Side-chain replacements in a minibinder against an EexN family lipoprotein

The target is an EexN family lipoprotein from Enterobacterales.

Target sequence: MKKTLVTLIFIPLFLLTGCEDKYSKEWFIKNHDEMIAKYTECLLDHSWSEQICQNAKNAMKQERGQPDVEKGRKAAFDALKKQIATQKVPDLNHF

Starting binder sequence: SEEELKKKIIETIFAIIRTLKQLGIVEDLLKDAKKYGMKKEIKLFKDIRRRLEILLFLQIIELIILIKKLIEVQQQQNNNNQ

Predicted complex (target, then binder):
Amino acid sequence: MKKTLVTLIFIPLFLLTGCEDKYSKEWFIKNHDEMIAKYTECLLDHSWSEQICQNAKNAMKQERGQPDVEKGRKAAFDALKKQIATQKVPDLNHF
Amino acid sequence: SEEELKKKIIETIFAIIRTLKQLGIVEDLLKDAKKYGMKKEIKLFKDIRRRLEILLFLQIIELIILIKKLIEVQQQQNNNNQ
Repeated sequence: MKKTLVTLIFIPLFLLTGCEDKYSKEWFIKNHDEMIAKYTECLLDHSWSEQICQNAKNAMKQERGQPDVEKGRKAAFDALKKQIATQKVPDLNHF
Repeated sequence: SEEELKKKIIETIFAIIRTLKQLGIVEDLLKDAKKYGMKKEIKLFKDIRRRLEILLFLQIIELIILIKKLIEVQQQQNNNNQ
């Protein structure tokens, strides 16, 4: 009982001190849907200078290989391809 | 008209800026793909980069053409006002 009680106290204290900040890299690792959504937003906006975007990018790298993460990465790249494909190409034939 | 040419010039400048930002995105993706040995992604991003470079070139040519047309329209209006 006493050893179990001490273990229960130390574990919550560790979790409270370092890993629970929303939108941190560690938070994104535990929240894949939000990680993928933010990564995609940052990719399409080209907003990598923002710390939140760096956190999502680094979390995506660490979580590479998992089926949901790789599906989300592919969807983000497809969204980028669509964004580029909608750009107008100059028509240089009207002289 | 002169106002339509000015509008198209501004739109082309914004399109060039957008293309430059997209090139930056693709360069970052290419660096990551090379770092992690993602051969399919390397090929994909090189192809997209090439297409964006061609697009940028065409946009710059269009901008030059639009500026020349604007100058010609302004000169004709000045001559007609004489």

All structures and binding effects described here are computed with a model rather than measured.

Problem 1. Each step alters the template, the best design so far, which at first is the starting binder. Its Glu62, in helix 2, rests against target Pro90. Is E62F expected to increase the affinity of the binder for the target?

Solution. No; a decrease is expected. The variant cannot be placed reliably on the target, so its contacts are unknown. A rigid aromatic ring may fit poorly beside this target loop.

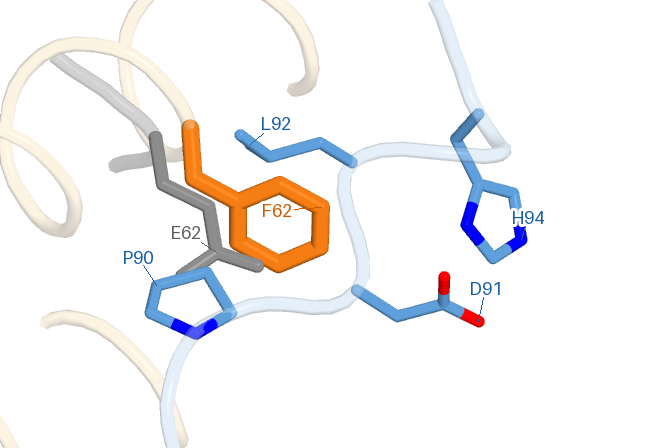
E62F near target Pro90, Asp91, Leu92 and His94, with the old side chain gray, the new one orange and target residues blue. Each close-up shows one of several predicted models, with close polar atoms joined by dashes; the description keeps to bonds found in a majority of the models.

Problem 2. The replacement E62L puts leucine in place of the same binder glutamate beside target Pro90. Good or bad for binding?

Solution. Bad, by prediction. Again no dependable structure emerges. Since both hydrophobic replacements lose, the position may favor glutamate's charge or polarity, and the template keeps Glu62.

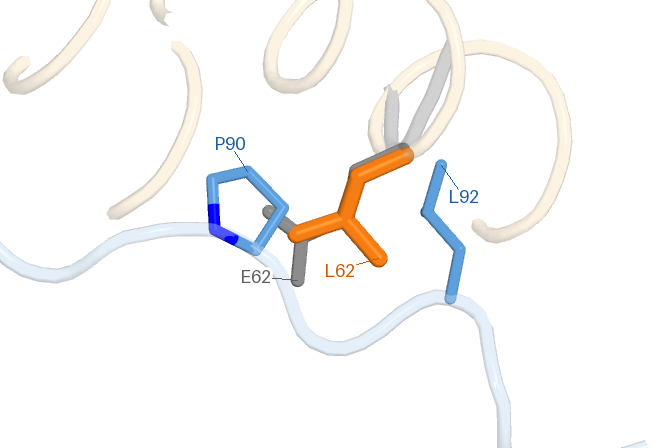
E62L laid onto the earlier design's pose, with target Pro90 and Leu92.

Problem 3. Binder Arg18, in helix 1, lies against target Gln87. Does the R18S variant bind more tightly or more loosely than the template?

Solution. More loosely, the model predicts. Its position on the target is uncertain, but serine is plausibly too short to cover the surface that arginine reaches.

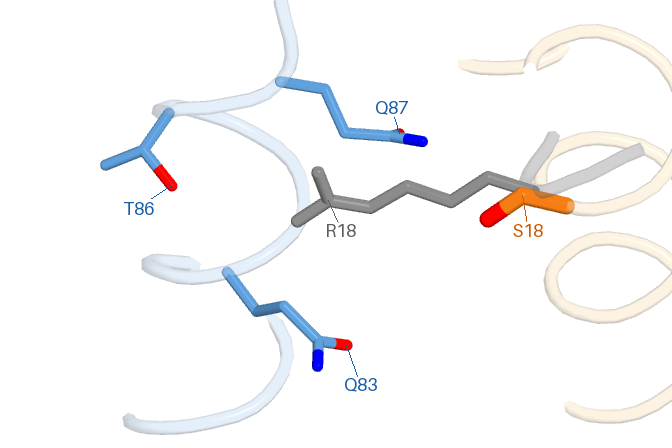
R18S with target Gln83, Thr86 and Gln87.

Problem 4. Binder Glu41, in helix 2, only grazes target Phe77. Should E41R go into the affinity-maturation round?

Solution. No; it is predicted to undermine binding severely. There is no trustworthy complex to inspect, and so faint an original contact does not explain the loss. One possibility is that the reversed charge is repelled by basic target residues such as Arg73.

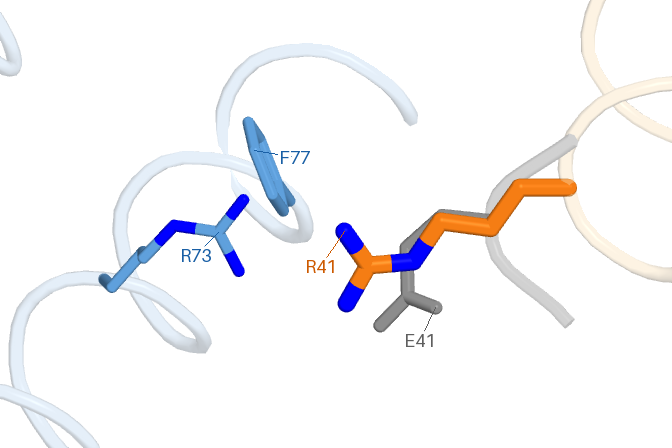
E41R with target Arg73 and Phe77.

Problem 5. Binder Gln59, in helix 2, sits against target Pro90. Is Q59E expected to increase affinity?

Solution. Yes, a large increase is expected, and the variant becomes the template. Glu59 still touches target Pro90. Elsewhere, binder Asp28 gains a hydrogen bond to target Trp48, and binder Ile48 meets target Lys81. The negative charge might suit nearby target Lys88, but no salt bridge appears there, and the local contact does not explain the gain.

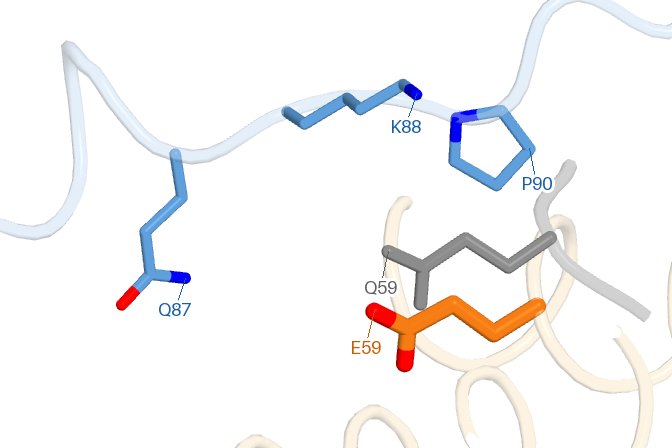
Q59E with target Gln87, Lys88 and Pro90.

Problem 6. Binder Ile25, in helix 1, nestles against target His46 and Trp48. Good or bad for binding: I25A?

Solution. Bad, with a large predicted loss. The model finds no convincing arrangement for the pair. Alanine suits a helix, but its lone methyl group probably leaves a gap beside the two target rings.

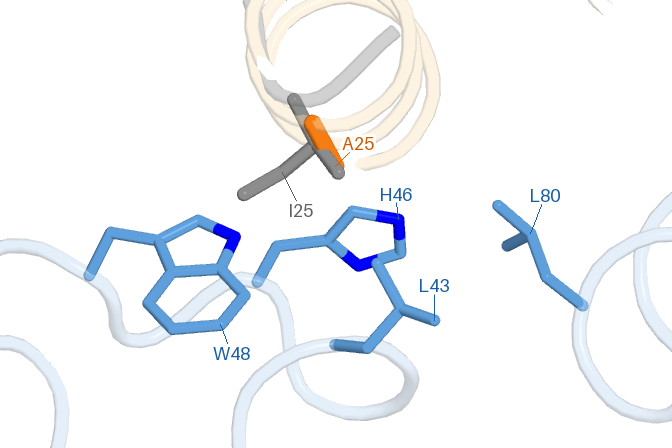
I25A with target Leu43, His46, Trp48 and Leu80.

Problem 7. Binder Lys21, one turn earlier in helix 1, also leans on target His46. Does the K21T variant bind more tightly or more loosely than the template?

Solution. Far more loosely, by prediction. The binder adopts a different pose, in which its Thr21 merely brushes target Gln87 and Pro90. Lysine's long chain may help seat the helix against target His46 in a way that short, branched threonine cannot.

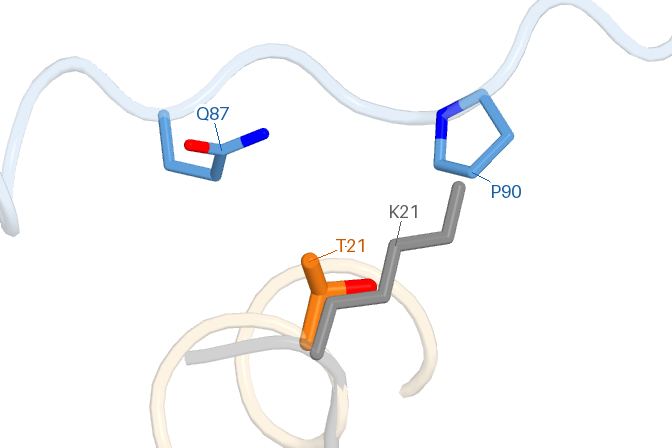
K21T with target Gln87 and Pro90, the old binder laid onto the new pose.

Problem 8. Binder Leu29, in helix 1, contacts Leu43 and Phe77, both in helical parts of the target. Should L29R go into the maturation round?

Solution. No; computed binding is much weaker. No reliable pose is found. The likely difficulty is that arginine brings a charge into a hydrophobic patch, where shedding its surrounding water is costly.

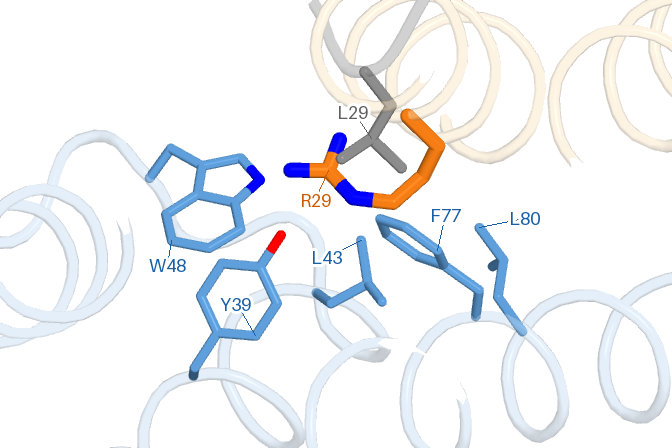
L29R with target Tyr39, Leu43, Trp48, Phe77 and Leu80.

Problem 9. Binder Gln22, in helix 1, lies against target His46 and hydrogen-bonds to both it and target Gln87. Is Q22N expected to increase affinity?

Solution. No; a large decrease is expected. Asn22 keeps the bond to target Gln87 and touches target Ile84, but leaves His46. Binder Ile25 and Asp28 lose contacts with target Trp48, and Asp28 loses its salt bridge to target Lys57. New contacts, including a hydrogen bond from binder Thr19 to target Gln87, do not compensate. One methylene shorter, the side chain apparently cannot span both partners.

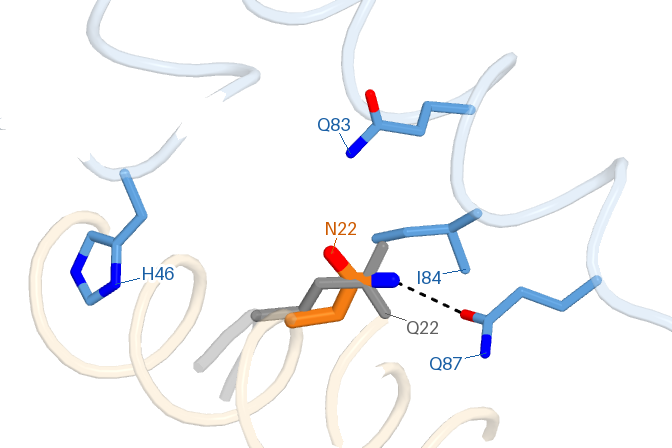
Q22N with target His46, Gln83, Ile84 and Gln87.

Problem 10. The replacement Q22M exchanges the same binder glutamine, which links target His46 and Gln87, for a nonpolar side chain of similar length. Good or bad for binding?

Solution. Bad; the predicted loss is again large. The variant has no well-defined placement. Together with the previous step, this suggests that the position needs both glutamine's reach and its hydrogen-bonding amide.

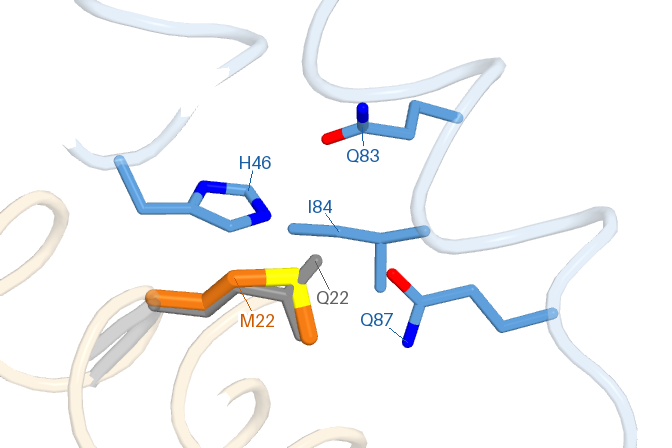
Q22M laid onto the earlier design's pose, with target His46, Gln83, Ile84 and Gln87.

Problem 11. In the current template, binder Arg18 touches target His46 as well as Gln87. Does the R18Y variant bind more tightly or more loosely?

Solution. Much more loosely, according to the model. Tyr18 retains only the contact with target His46. Binder Gln22 and Asp28 lose their hydrogen bonds to target His46 and Trp48, respectively, and binder Asp32 loses a salt bridge to target Lys61. As serine also loses, arginine's flexible reach or charge probably matters more than bulk.

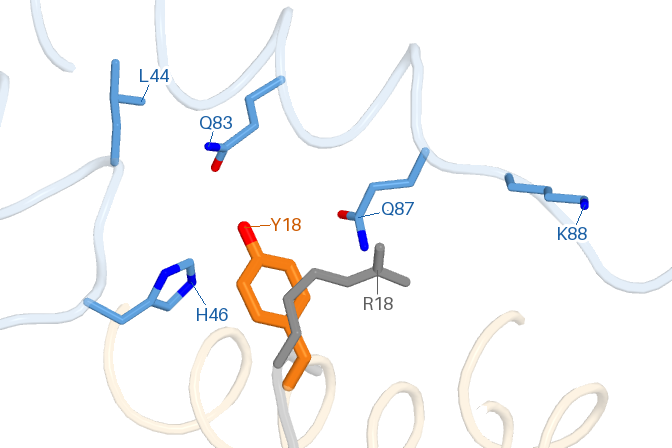
R18Y with target Leu44, His46, Gln83, Gln87 and Lys88.

Problem 12. Binder Ile48, in helix 2, rests on Lys81 in a target helix. Should I48M go into the maturation round?

Solution. Yes; it is predicted to boost binding, and it joins Q59E in the template. Met48 reaches target Leu80 and Ile84 as well as Lys81. Binder Ile25 also gains contact with target Leu43, although binder Lys8 comes near the like-charged target Lys88. Unbranched, flexible methionine seems to follow this largely nonpolar surface better than isoleucine does.

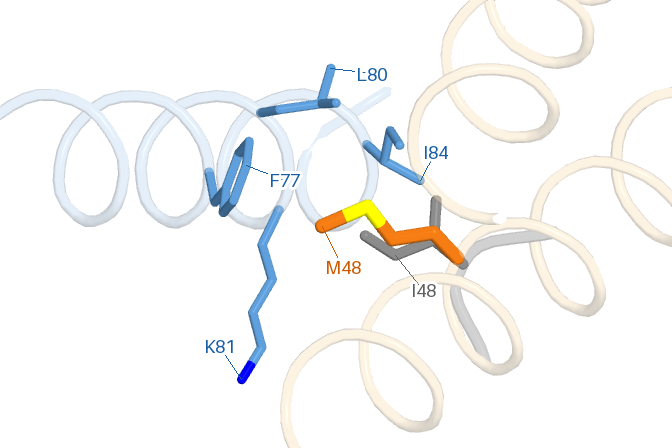
I48M with target Phe77, Leu80, Lys81 and Ile84.

Problem 13. Binder Met38, in the loop between helices 1 and 2, makes only glancing contact with target Arg64. Is M38D expected to increase affinity?

Solution. Yes, an increase is expected, and the replacement is carried forward. Asp38 forms a salt bridge with target Arg64. So does binder Glu41, though it also approaches the like-charged target Glu70, and binder Leu29 gains contact with target Trp48. Giving the arginine acidic partners is the likely benefit.

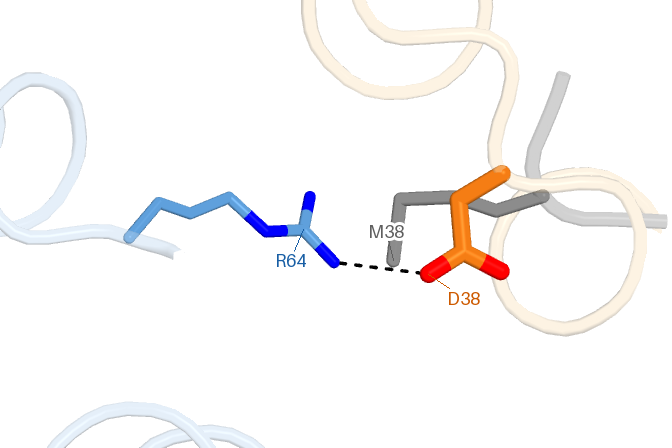
M38D with target Arg64.

Problem 14. Binder Glu59 still lies against target Pro90, and E59Q restores the starting residue. Good or bad for binding?

Solution. Neither; predicted binding is about the same, and the template keeps Glu59. Glutamine touches target Pro90 just as glutamate does. The contacts do not explain the contrast with step 5. Perhaps the charge matters less once I48M/M38D supports the interface, a reason to retest a replacement when its background changes.

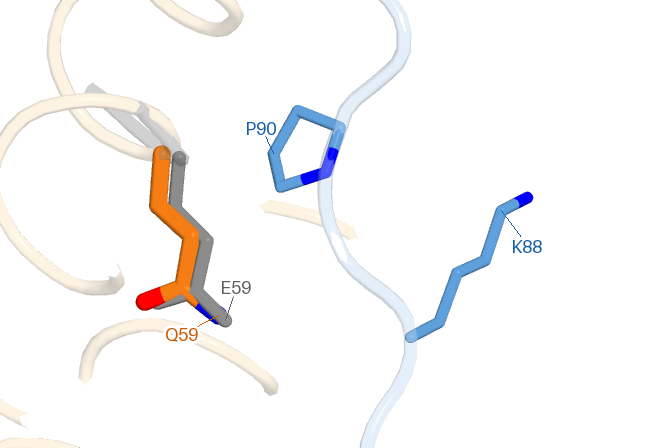
E59Q with target Lys88 and Pro90.

Problem 15. Binder Leu66, far along helix 2, contacts the target's terminal Phe95. Does the L66E variant bind more tightly or more loosely than the template?

Solution. Neither; it is predicted to bind about as well, and Leu66 stays. Glu66 has no consistent partner on the target. The lost contact lies at the edge of the interface and presumably contributes little.

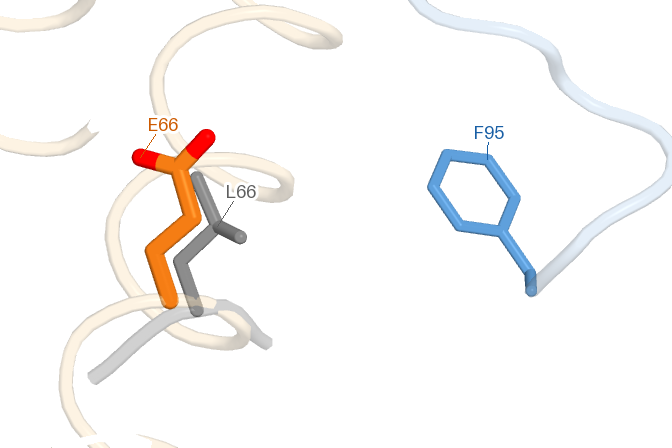
L66E with target Phe95.

Problem 16. Binder Ile25 now fits against target Leu43, His46 and Trp48. Should I25P go into the maturation round?

Solution. No; it is expected to undermine binding. Of those partners, Pro25 keeps only Trp48. Binder Gln22 loses its hydrogen bond to target His46, binder Leu29 parts from target Trp48, and binder Asp32 loses its salt bridge to target Lys57. Like alanine, proline offers less nonpolar surface than isoleucine, and its lack of a backbone NH may also distort helix 1.

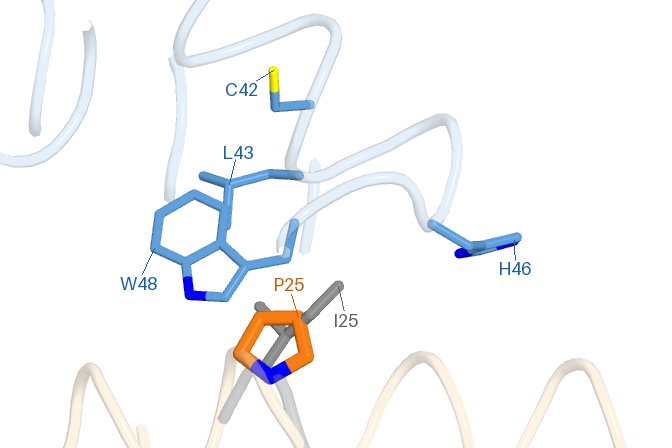
I25P with target Cys42, Leu43, His46 and Trp48.

Problem 17. Binder Phe45, in helix 2, sits against target Phe77. Is F45L expected to increase affinity?

Solution. No; essentially no change is expected, and the template keeps Phe45. Leu45 hardly reaches target Phe77, but binder Met48 now contacts that ring, and binder Leu44 meets target Lys81. The salt bridge from binder Asp32 to target Lys57 disappears, as does the close approach of binder Glu41 to target Glu70. These gains and losses may roughly cancel.

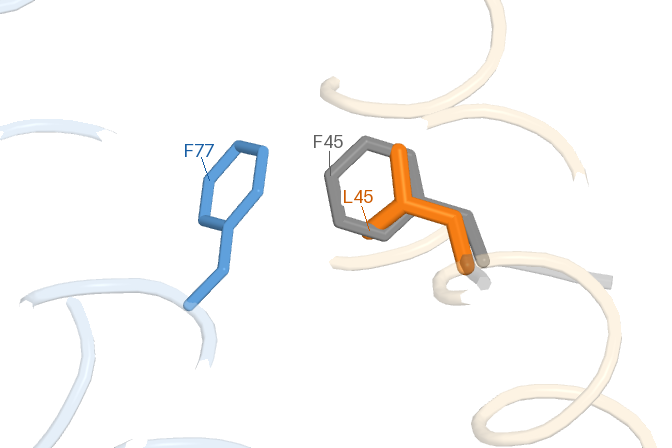
F45L with target Phe77.

Problem 18. Binder Asp32, in helix 1, forms a salt bridge with target Lys57 in the template. Good or bad for binding: D32R?

Solution. Bad, with a steep predicted loss. Arg32 finds no lasting target contact. Binder Arg18 leaves target His46, and the hydrogen bonds from binder Gln22 to target His46 and from binder Asp28 to target Trp48 are lost. Since step 17 loses the same salt bridge without evident cost, the damage probably comes from putting a long, positive side chain near target Lys57 and Lys61.

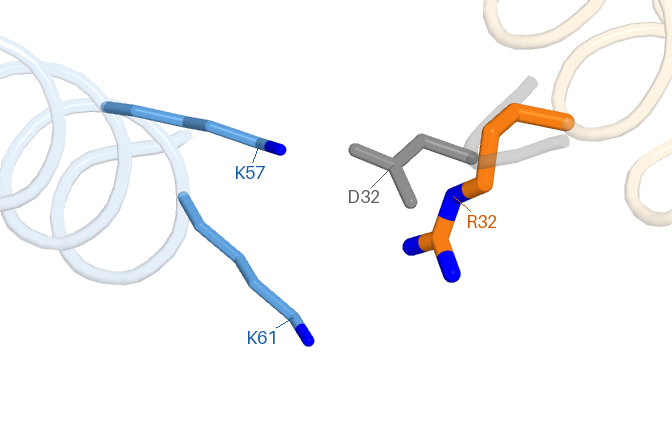
D32R with target Lys57 and Lys61.

The best design overall is the template from step 13, M38D/I48M/Q59E. It has a confidently modelled interface and is predicted to bind far better than the starting binder.

Final binder sequence: SEEELKKKIIETIFAIIRTLKQLGIVEDLLKDAKKYGDKKEIKLFKDMRRRLEILLFLEIIELIILIKKLIEVQQQQNNNNQ

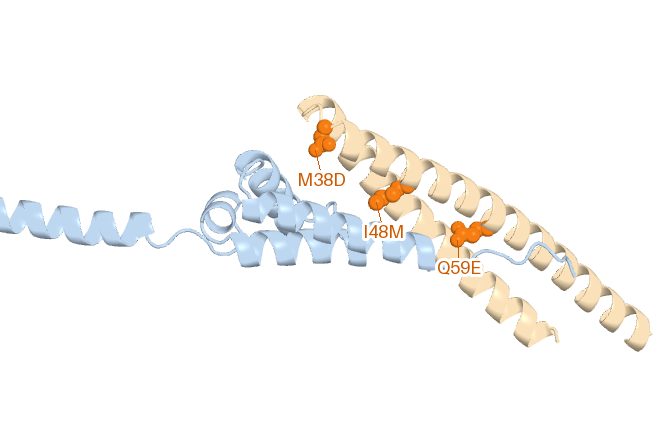
The whole final complex, with the target pale blue, the binder pale orange and the side chains that differ from the start shown as orange spheres.

Against this target, the predictions favor a nonpolar center. Binder Ile25 and Leu29 together cover target Leu43, His46, Trp48 and Phe77, while a flexible methionine at binder position 48 spans target Leu80, Lys81 and Ile84. Beside this center they favor long polar side chains: binder Arg18, Lys21 and Gln22 gather around target His46, with the glutamine hydrogen-bonding to target His46, Gln83 and Gln87.

They also favor acids opposite the target's basic residues, with binder Asp28 and Asp32 facing target Lys57, binder Asp38 and Glu41 facing target Arg64, and Glu41 also reaching target Arg73. Near target Pro90, glutamate is preferred at binder position 62, whereas its advantage at 59 depends on the background. Binder position 45 tolerates leucine, and 66 tolerates glutamate.

In the binder, the predictions argue against arginine at 29, 32 or 41, alanine or proline at 25, and large hydrophobic residues at 62. They likewise disfavor giving up the reach or polar chemistry of the side chains at 18, 21 and 22, even through a replacement as conservative as glutamine to asparagine.